# Side-chain replacements in a minibinder for UPF0102 protein AA931_03390

Target, the Bacillota UPF0102 protein AA931_03390 (possibly one domain of it): MSKGAYYEEAACQYLTARGLVLLERNYRTQGGEIDLVMRDGATLVFVEVKFRSTLTYGHPLEAVSPVKQRRLKRTALFYLAQTNCCYDAVRFDVLGITKMGQTMKFLWVKGAFE

Starting binder, 84 residues: QRERRARRARRAFRELVERLERIRDLDEIHRVLERLRREDPDERFFADLLLSALGQAQSSSSGESEALERFFNRFRLFERVARQ

The two are predicted to dock like this:
């Protein structure tokens, strides 16, 4: 299992324990990718998973750049075009993960950008 | 320049939304979207996505009324994402 897959699995477990339902992992288009596509009730949630160094632990998460925001939104539009489900809303979240020894610390920012 | 293009795209998309919502006929919506894809480079991306959503709504629905509801649900979500 690659390091990225290991951290994404940890992210999925963390978020599902907190009520989200996984819909898709590593959704890819020619123009971008989304780490996790999940559902929070009637809200469709697109999650960016960030692996953080221990040197940044305790610092705020870096904002998602405008270029990255546009790429994520564009990829989300592709997902929405293909889904058969109805949703009331869309949300973009960021989940920061820091591995500290044998433990992981999580910072979940709901609605990190609009 | 980028912000100006983004603002213009959001306005054009909103106008497309208003036009499509007045049409309650799947064939007419399809024709409008195909014309838009062909004739308007600024709207081609969204026209392609909306044509895909229309196809999915038709294939997953038991009738035209259900297909329209599914299509417009997705259409509304597209507007929210594009507006953000």
């Amino acid at each position: 299992m690659s390091k990225g897959a290991y951290y994404e699995e940890a992210a999925c477990q963390y978020l599902t324990a907190r009520g989200l339902v996984l819909l898709e992992r590593n959704y890819r288009t020619q123009g971008g990718e989304i780490d996790l596509v999940m559902r929070d009730g009637a809200t469709l949630v697109f999650v960016e998973v960030k692996f953080r160094s221990t040197l940044t632990y305790g610092h705020p998460l870096e904002a998602v750049s405008p270029v990255k925001q546009r790429r994520l939104k564009r990829t989300a539009l592709f997902y929405l075009a293909q889904t058969n489900c109805c949703y009331d809303a869309v949300r973009f979240d960021v989940l920061g993960i820091t591995k500290m020894g044998q433990t992981m610390k999580f910072l979940w920012v709901k609605g990190a950008f609009e | 320049q980028r912000e100006r293009r983004a603002r213009r795209a959001r306005r054009a998309f909103r106008e497309l939304v208003e036009r499509l919502e007045r049409i309650r006929d799947l064939d007419e919506i399809h024709r409008v979207l195909e014309r838009l894809r062909r004739e308007d480079p600024d709207e081609r991306f969204f026209a392609d996505l909306l044509l895909s959503a229309l196809g999915q709504a038709q294939s997953s629905s038991s009738g035209e009324s259900e297909a329209l509801e599914r299509f417009f649900n997705r259409f509304r979500l597209f507007e929210r994402v594009a507006r953000q």

The site comprises a target helix bearing K73, R74, L77, F78, L80 and A81, the following loop (T83 to D88), a strand containing V90 and F92, and E114 at the C-terminus. The binder meets it mainly through its third and fourth helices. All structures and binding effects here are computed predictions, not measurements.

## Trial 1: R74W

Binder R74 lies against target L80 and T83 and hydrogen-bonds to the T83 backbone. The R74W binder is predicted to stick about as well as the start, which remains the working design. Tryptophan only grazes target T83 and C85, so its bulk seems to add little.

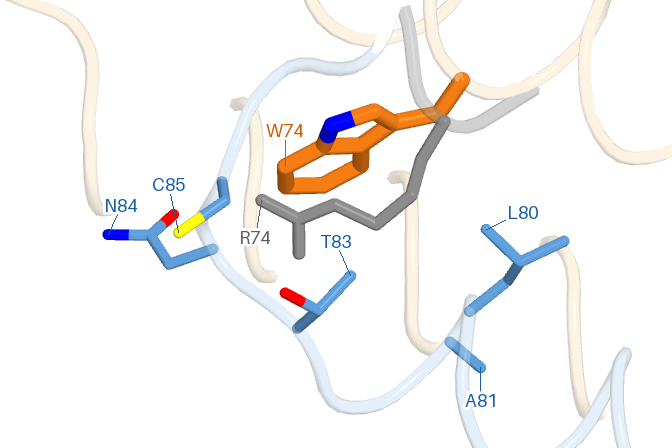
R74W near target L80, T83 and C85, with the old side chain gray, the new one orange and target residues blue. Throughout, dashed lines are the polar contacts of just the one model drawn; only those that persist from model to model count as bonds in the text.

## Trial 2: R2I+A53P+F78L

Binder R2 sits near the like-charged target R70, A53 grazes target A81, and F78 contacts target L77, L80 and A81. Predicted affinity decreases, and the set is dropped. No reliable pose emerges. Proline disrupting helix 3 is a plausible cause, though no replacement is isolated.

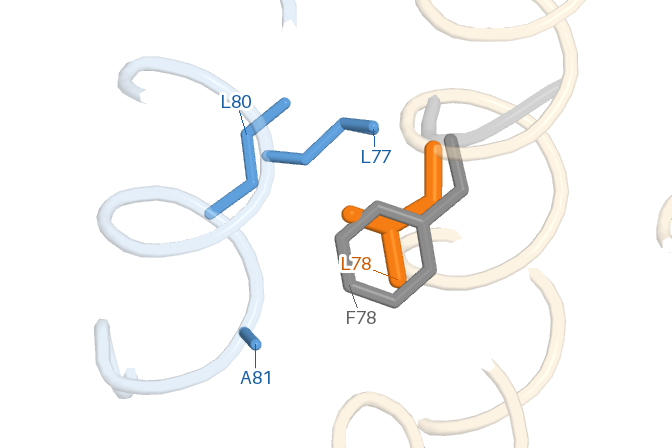
F78L beside target L77, L80 and A81.

## Trial 3: A53M+L77I+F78G

Alongside A53 and F78, this changes binder L77, which nestles among target L80, Y87, A89 and V90. The combination is predicted to hinder binding and is discarded. The pose is uncertain, but glycine removes a hydrophobic side chain and favors helices poorly, while the other two replacements could upset the fit.

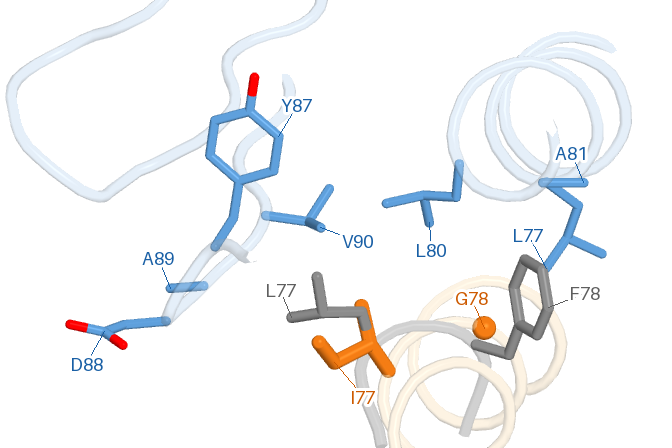
L77I+F78G with target L77, L80, Y87 and V90.

## Trial 4: V81S

Binder V81, in helix 4, rests against target K73, L77 and V90. Predicted affinity falls sharply, so valine stays. The variant has no dependable pose; a small polar serine probably cannot fill this largely hydrophobic spot.

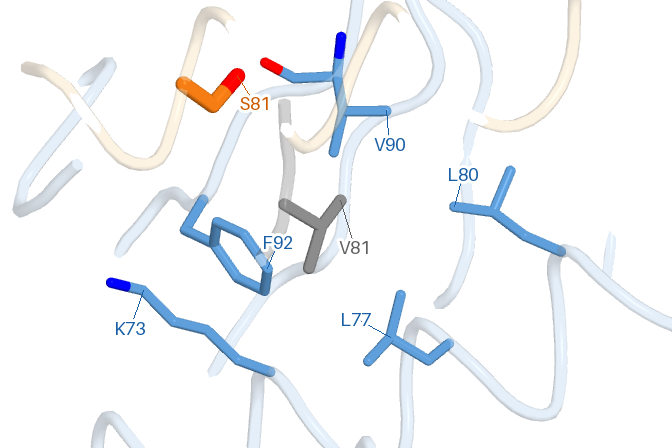
V81S, laid onto the earlier pose, near target K73, L77 and V90.

## Trial 5: Q84R

The binder's terminal Q84 touches target E114, and its backbone hydrogen-bonds to target K73. The Q84R binder is expected to stick better and becomes the working design. Arginine forms a salt bridge with E114, which likely outweighs the lost hydrogen bond.

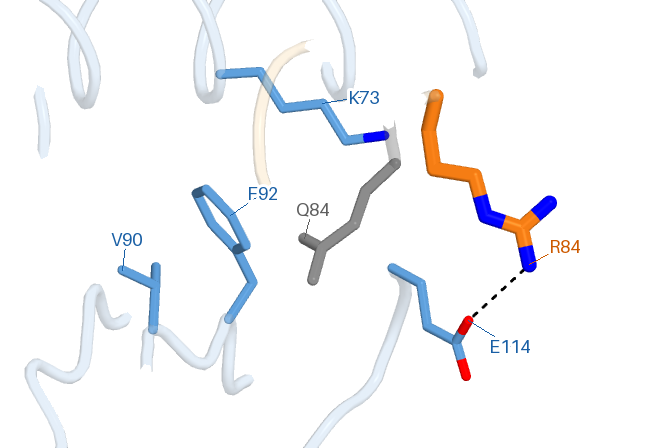
Q84R with target K73 and E114.

## Trial 6: L49I

Binder L49, in helix 3, covers target L77, F78 and A81. Computed affinity decreases, and leucine is retained. With no trustworthy pose, I can only infer that isoleucine, which branches nearer the backbone, has the wrong shape.

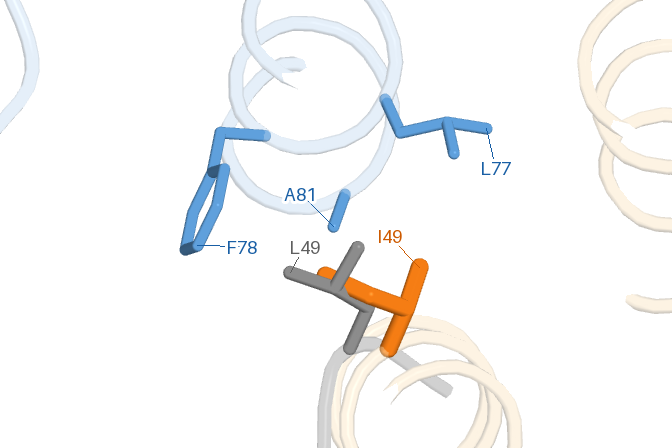
L49I facing target L77, F78 and A81.

## Trial 7: V81I

Binder V81 contacts target K73, L77 and V90. V81I is predicted to be roughly binding-neutral and is not adopted. Isoleucine keeps those neighbors and reaches target F92, suggesting room for an extra carbon but little reward.

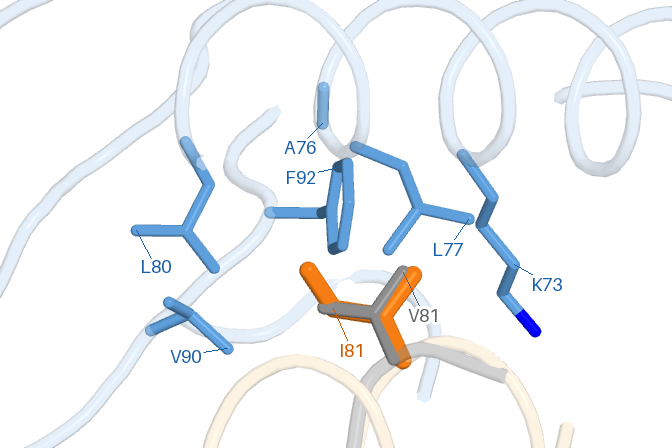
V81I among target K73, L77, V90 and F92.

## Trial 8: R70I

Binder R70, in helix 4, hydrogen-bonds to the backbone of target N84. Predicted affinity stays about the same, and arginine remains. Isoleucine leans on target C86 instead, perhaps trading one modest contact for another.

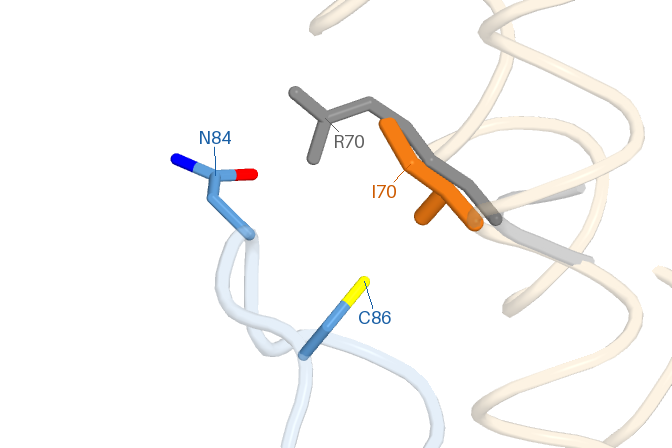
R70I beside target N84 and C86.

## Trial 9: F46Y+A53V+F78Q

In the working design, binder F46 touches target L77, A53 touches target A81, and F78 touches both plus target L80. This binder is predicted to stick far worse and is set aside. No clear pose results. Adding polar groups beside target L77 may be costly, as may crowding at binder position 53.

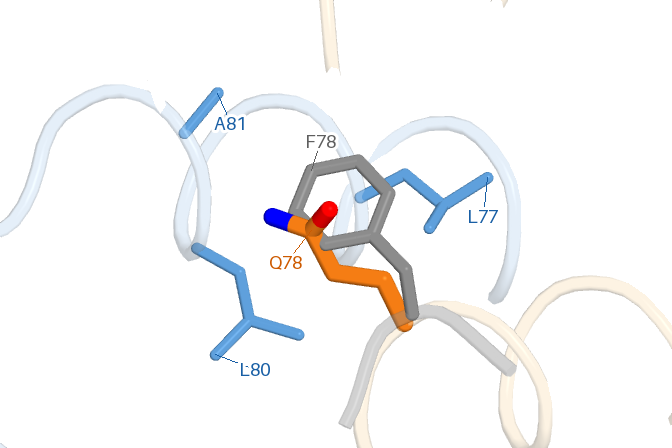
F78Q near target L77, L80 and A81.

## Trial 10: S52T+F78L+R80Q

Binder S52 skims target A81, F78 lies on target L77, L80 and A81, and R80 hydrogen-bonds to the target D88 backbone. Predicted affinity increases, and all three enter the working design.

On the binder, T52 now contacts target A81 and Q82, L78 keeps target L77 and L80, and Q80 hydrogen-bonds to the target V90 backbone. Binder R74 also gains a hydrogen bond to the target A81 backbone, while F46 loses target L77. Credit cannot be divided, but leucine is evidently tolerated at 78, pointing suspicion in trial 2 toward the other replacements.

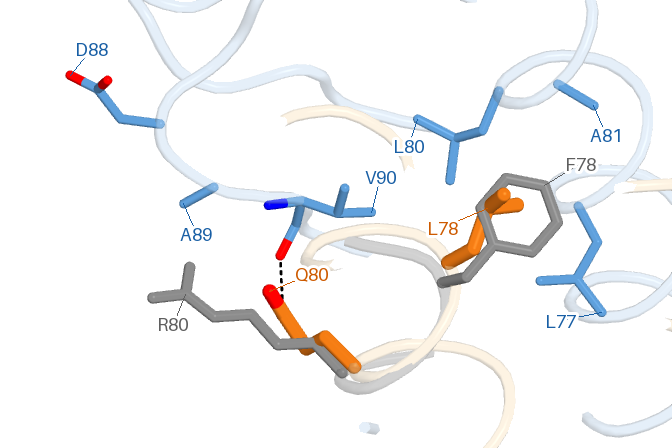
F78L+R80Q with target L77, L80, D88 and V90.

## Trial 11: V81I

Binder V81 now touches target F92 as well as K73, L77 and V90. Here too, V81I is modelled as about neutral for binding, so valine stays. Isoleucine adds target L80, but binder R74 loses its bond to target A81, and the effects may cancel.

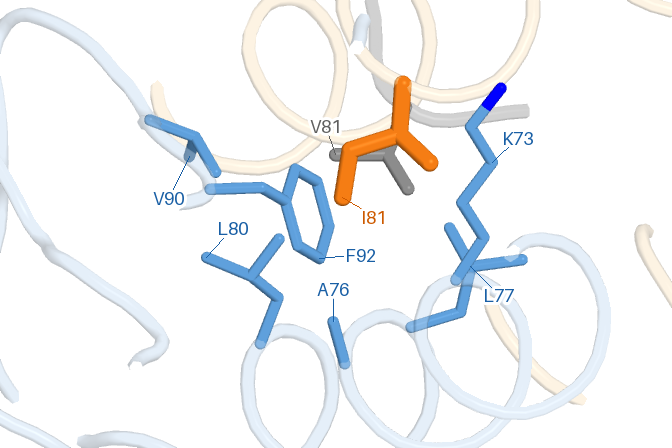
V81I among target K73, L77, L80, V90 and F92.

## Trial 12: R74I

Binder R74 contacts target L80 and T83 and hydrogen-bonds to the backbones of target A81 and T83. Predicted affinity goes up, and R74I joins the working design.

Isoleucine touches only T83, but binder A53 now settles against target A81 and forms a backbone-to-backbone hydrogen bond with it. A compact side chain may let helix 3 seat more closely, which would also explain why bulky tryptophan brought no gain.

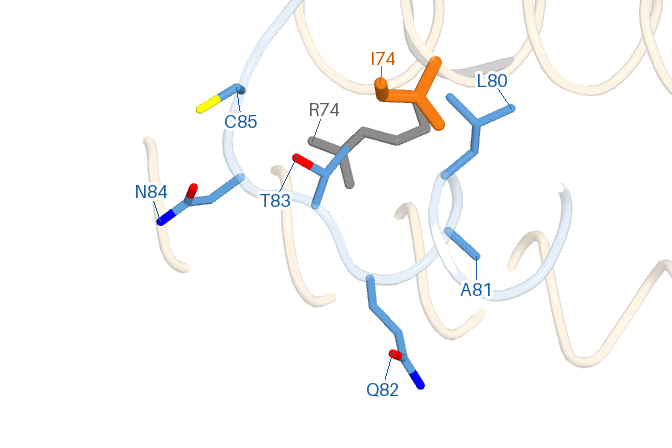
R74I near target L80, A81 and T83.

## Trial 13: F45Q+A53L+V81F

Binder F45 spans target R74, L77 and F78, A53 sits tight against target A81, and V81 contacts target K73, L77, V90 and F92. The variant is expected to stick far worse and is rejected. Its pose is unresolved. Losing an aromatic ring and enlarging two closely packed residues could each contribute.

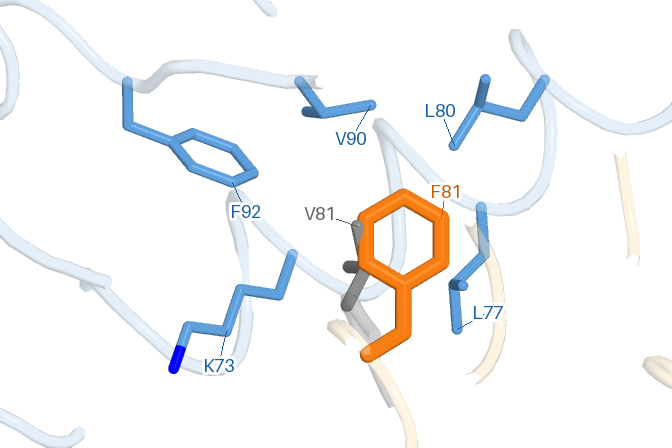
V81F, laid onto the earlier pose, near target K73, L77, V90 and F92.

## Trial 14: R70G+N73D+A82P

Binder R70 and N73 both touch target C86 and hydrogen-bond to the backbones of target N84 and Y87, respectively. Binder A82 touches target L77. Computed affinity decreases steeply, so none is kept. No convincing pose appears. Glycine and proline may destabilize helix 4, and aspartate lacks asparagine's side-chain hydrogen-bond donor.

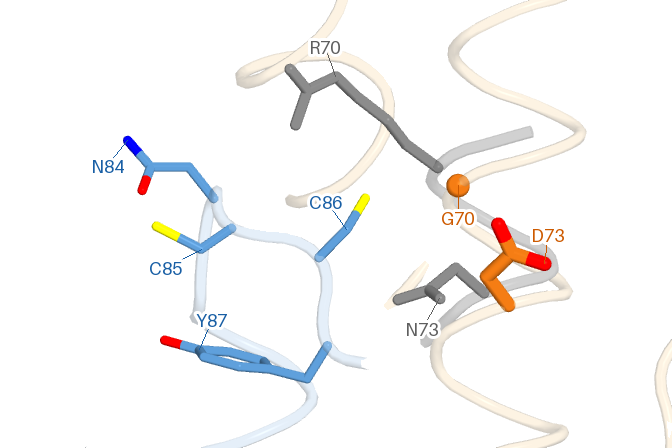
R70G+N73D, laid onto the earlier pose, along target N84, C86 and Y87.

## Trial 15: L49I+S60D+R70P

Binder L49 covers target L77, F78 and A81, S60 brushes target N84, and R70 engages target N84 and C86. The set is predicted to hinder binding severely, leaving the working design unchanged.

Binder I49 misses target A81, D60 still only brushes N84, and P70 makes no lasting contact. The hydrogen bonds from binder A53 and N73 disappear, as does the contact of I74 with target T83. L49I was already unfavorable alone, and proline probably compounds this by distorting helix 4.

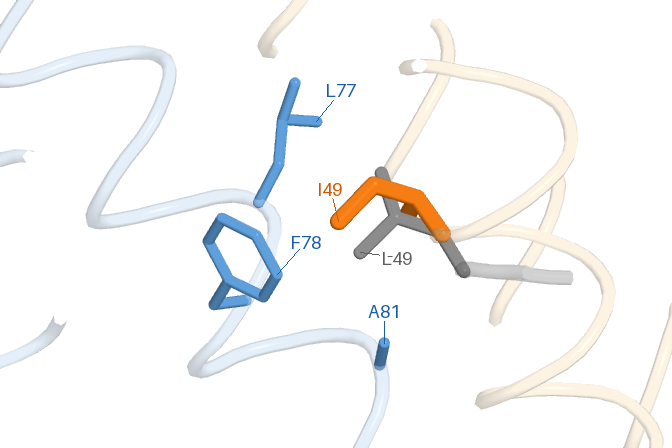
L49I against target L77, F78 and A81.

## Trial 16: E15R+S60Q+L78M

Binder E15, in helix 1, has no persistent target contact, S60 brushes target N84, and L78 rests on target L77 and L80. Predicted affinity goes up, and all three are kept.

Binder R15 still makes no steady contact, Q60 lies against target N84, and M78 keeps leucine's partners. Binder I74 gains target L80, while F45 and A82 lose target L77. Glutamine's reach and methionine's flexibility may both help, but neither is tested alone.

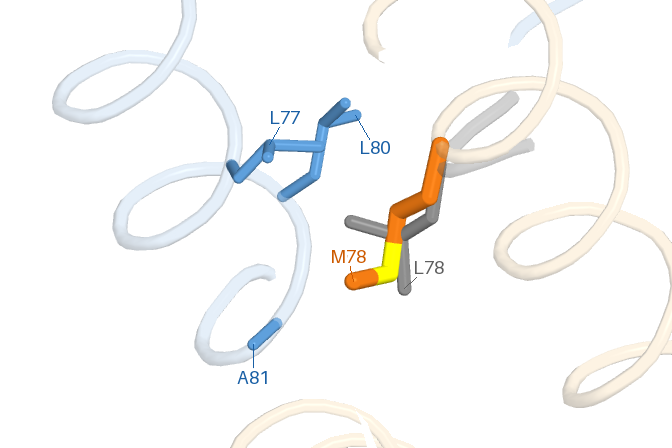
L78M beside target L77, L80 and A81.

## The final design

The best design overall comes from trial 16 and carries E15R+S52T+S60Q+R74I+F78M+R80Q+Q84R relative to the start. Its predicted binding is far better, and its interface is modelled with confidence.

Final sequence: QRERRARRARRAFRRLVERLERIRDLDEIHRVLERLRREDPDERFFADLLLTALGQAQSQSSGESEALERFFNIFRLMEQVARR

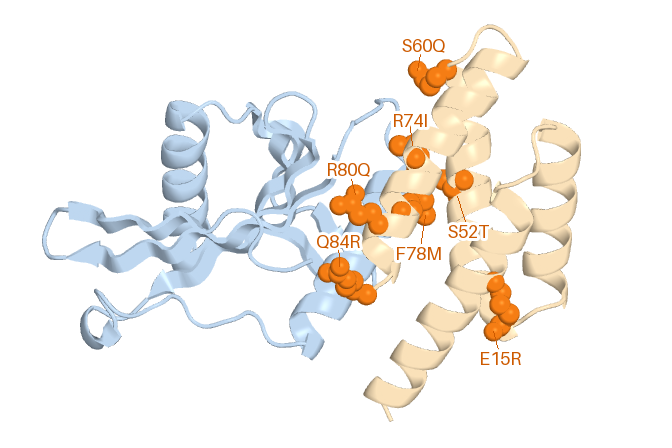
The final complex, with the target pale blue, the binder pale orange and side chains that differ from the start as orange spheres.

## What this target wants

The predictions favor hydrophobic coverage of target L77, F78, L80, A81 and V90, supplied by binder F45, L49, L77, M78 and V81. Shape matters: binder position 49 prefers leucine to isoleucine, 81 takes valine or isoleucine but not serine, and 78 accommodates phenylalanine, leucine or methionine. Compact isoleucine is favored at binder 74, and every set replacing the small A53 fared worse.

Around that core, the predictions favor arginine at binder 84 to pair with target E114. Binder N73, R76 and Q80 hydrogen-bond to the backbones of target Y87, D88 and V90, and binder E3 pairs with target R70, though their separate contributions are untested.

Avoid polar residues in the hydrophobic core, extra bulk at binder 53, and proline or glycine in the contacting helices. Apart from V81S, these warnings rest on combined replacements and are less certain.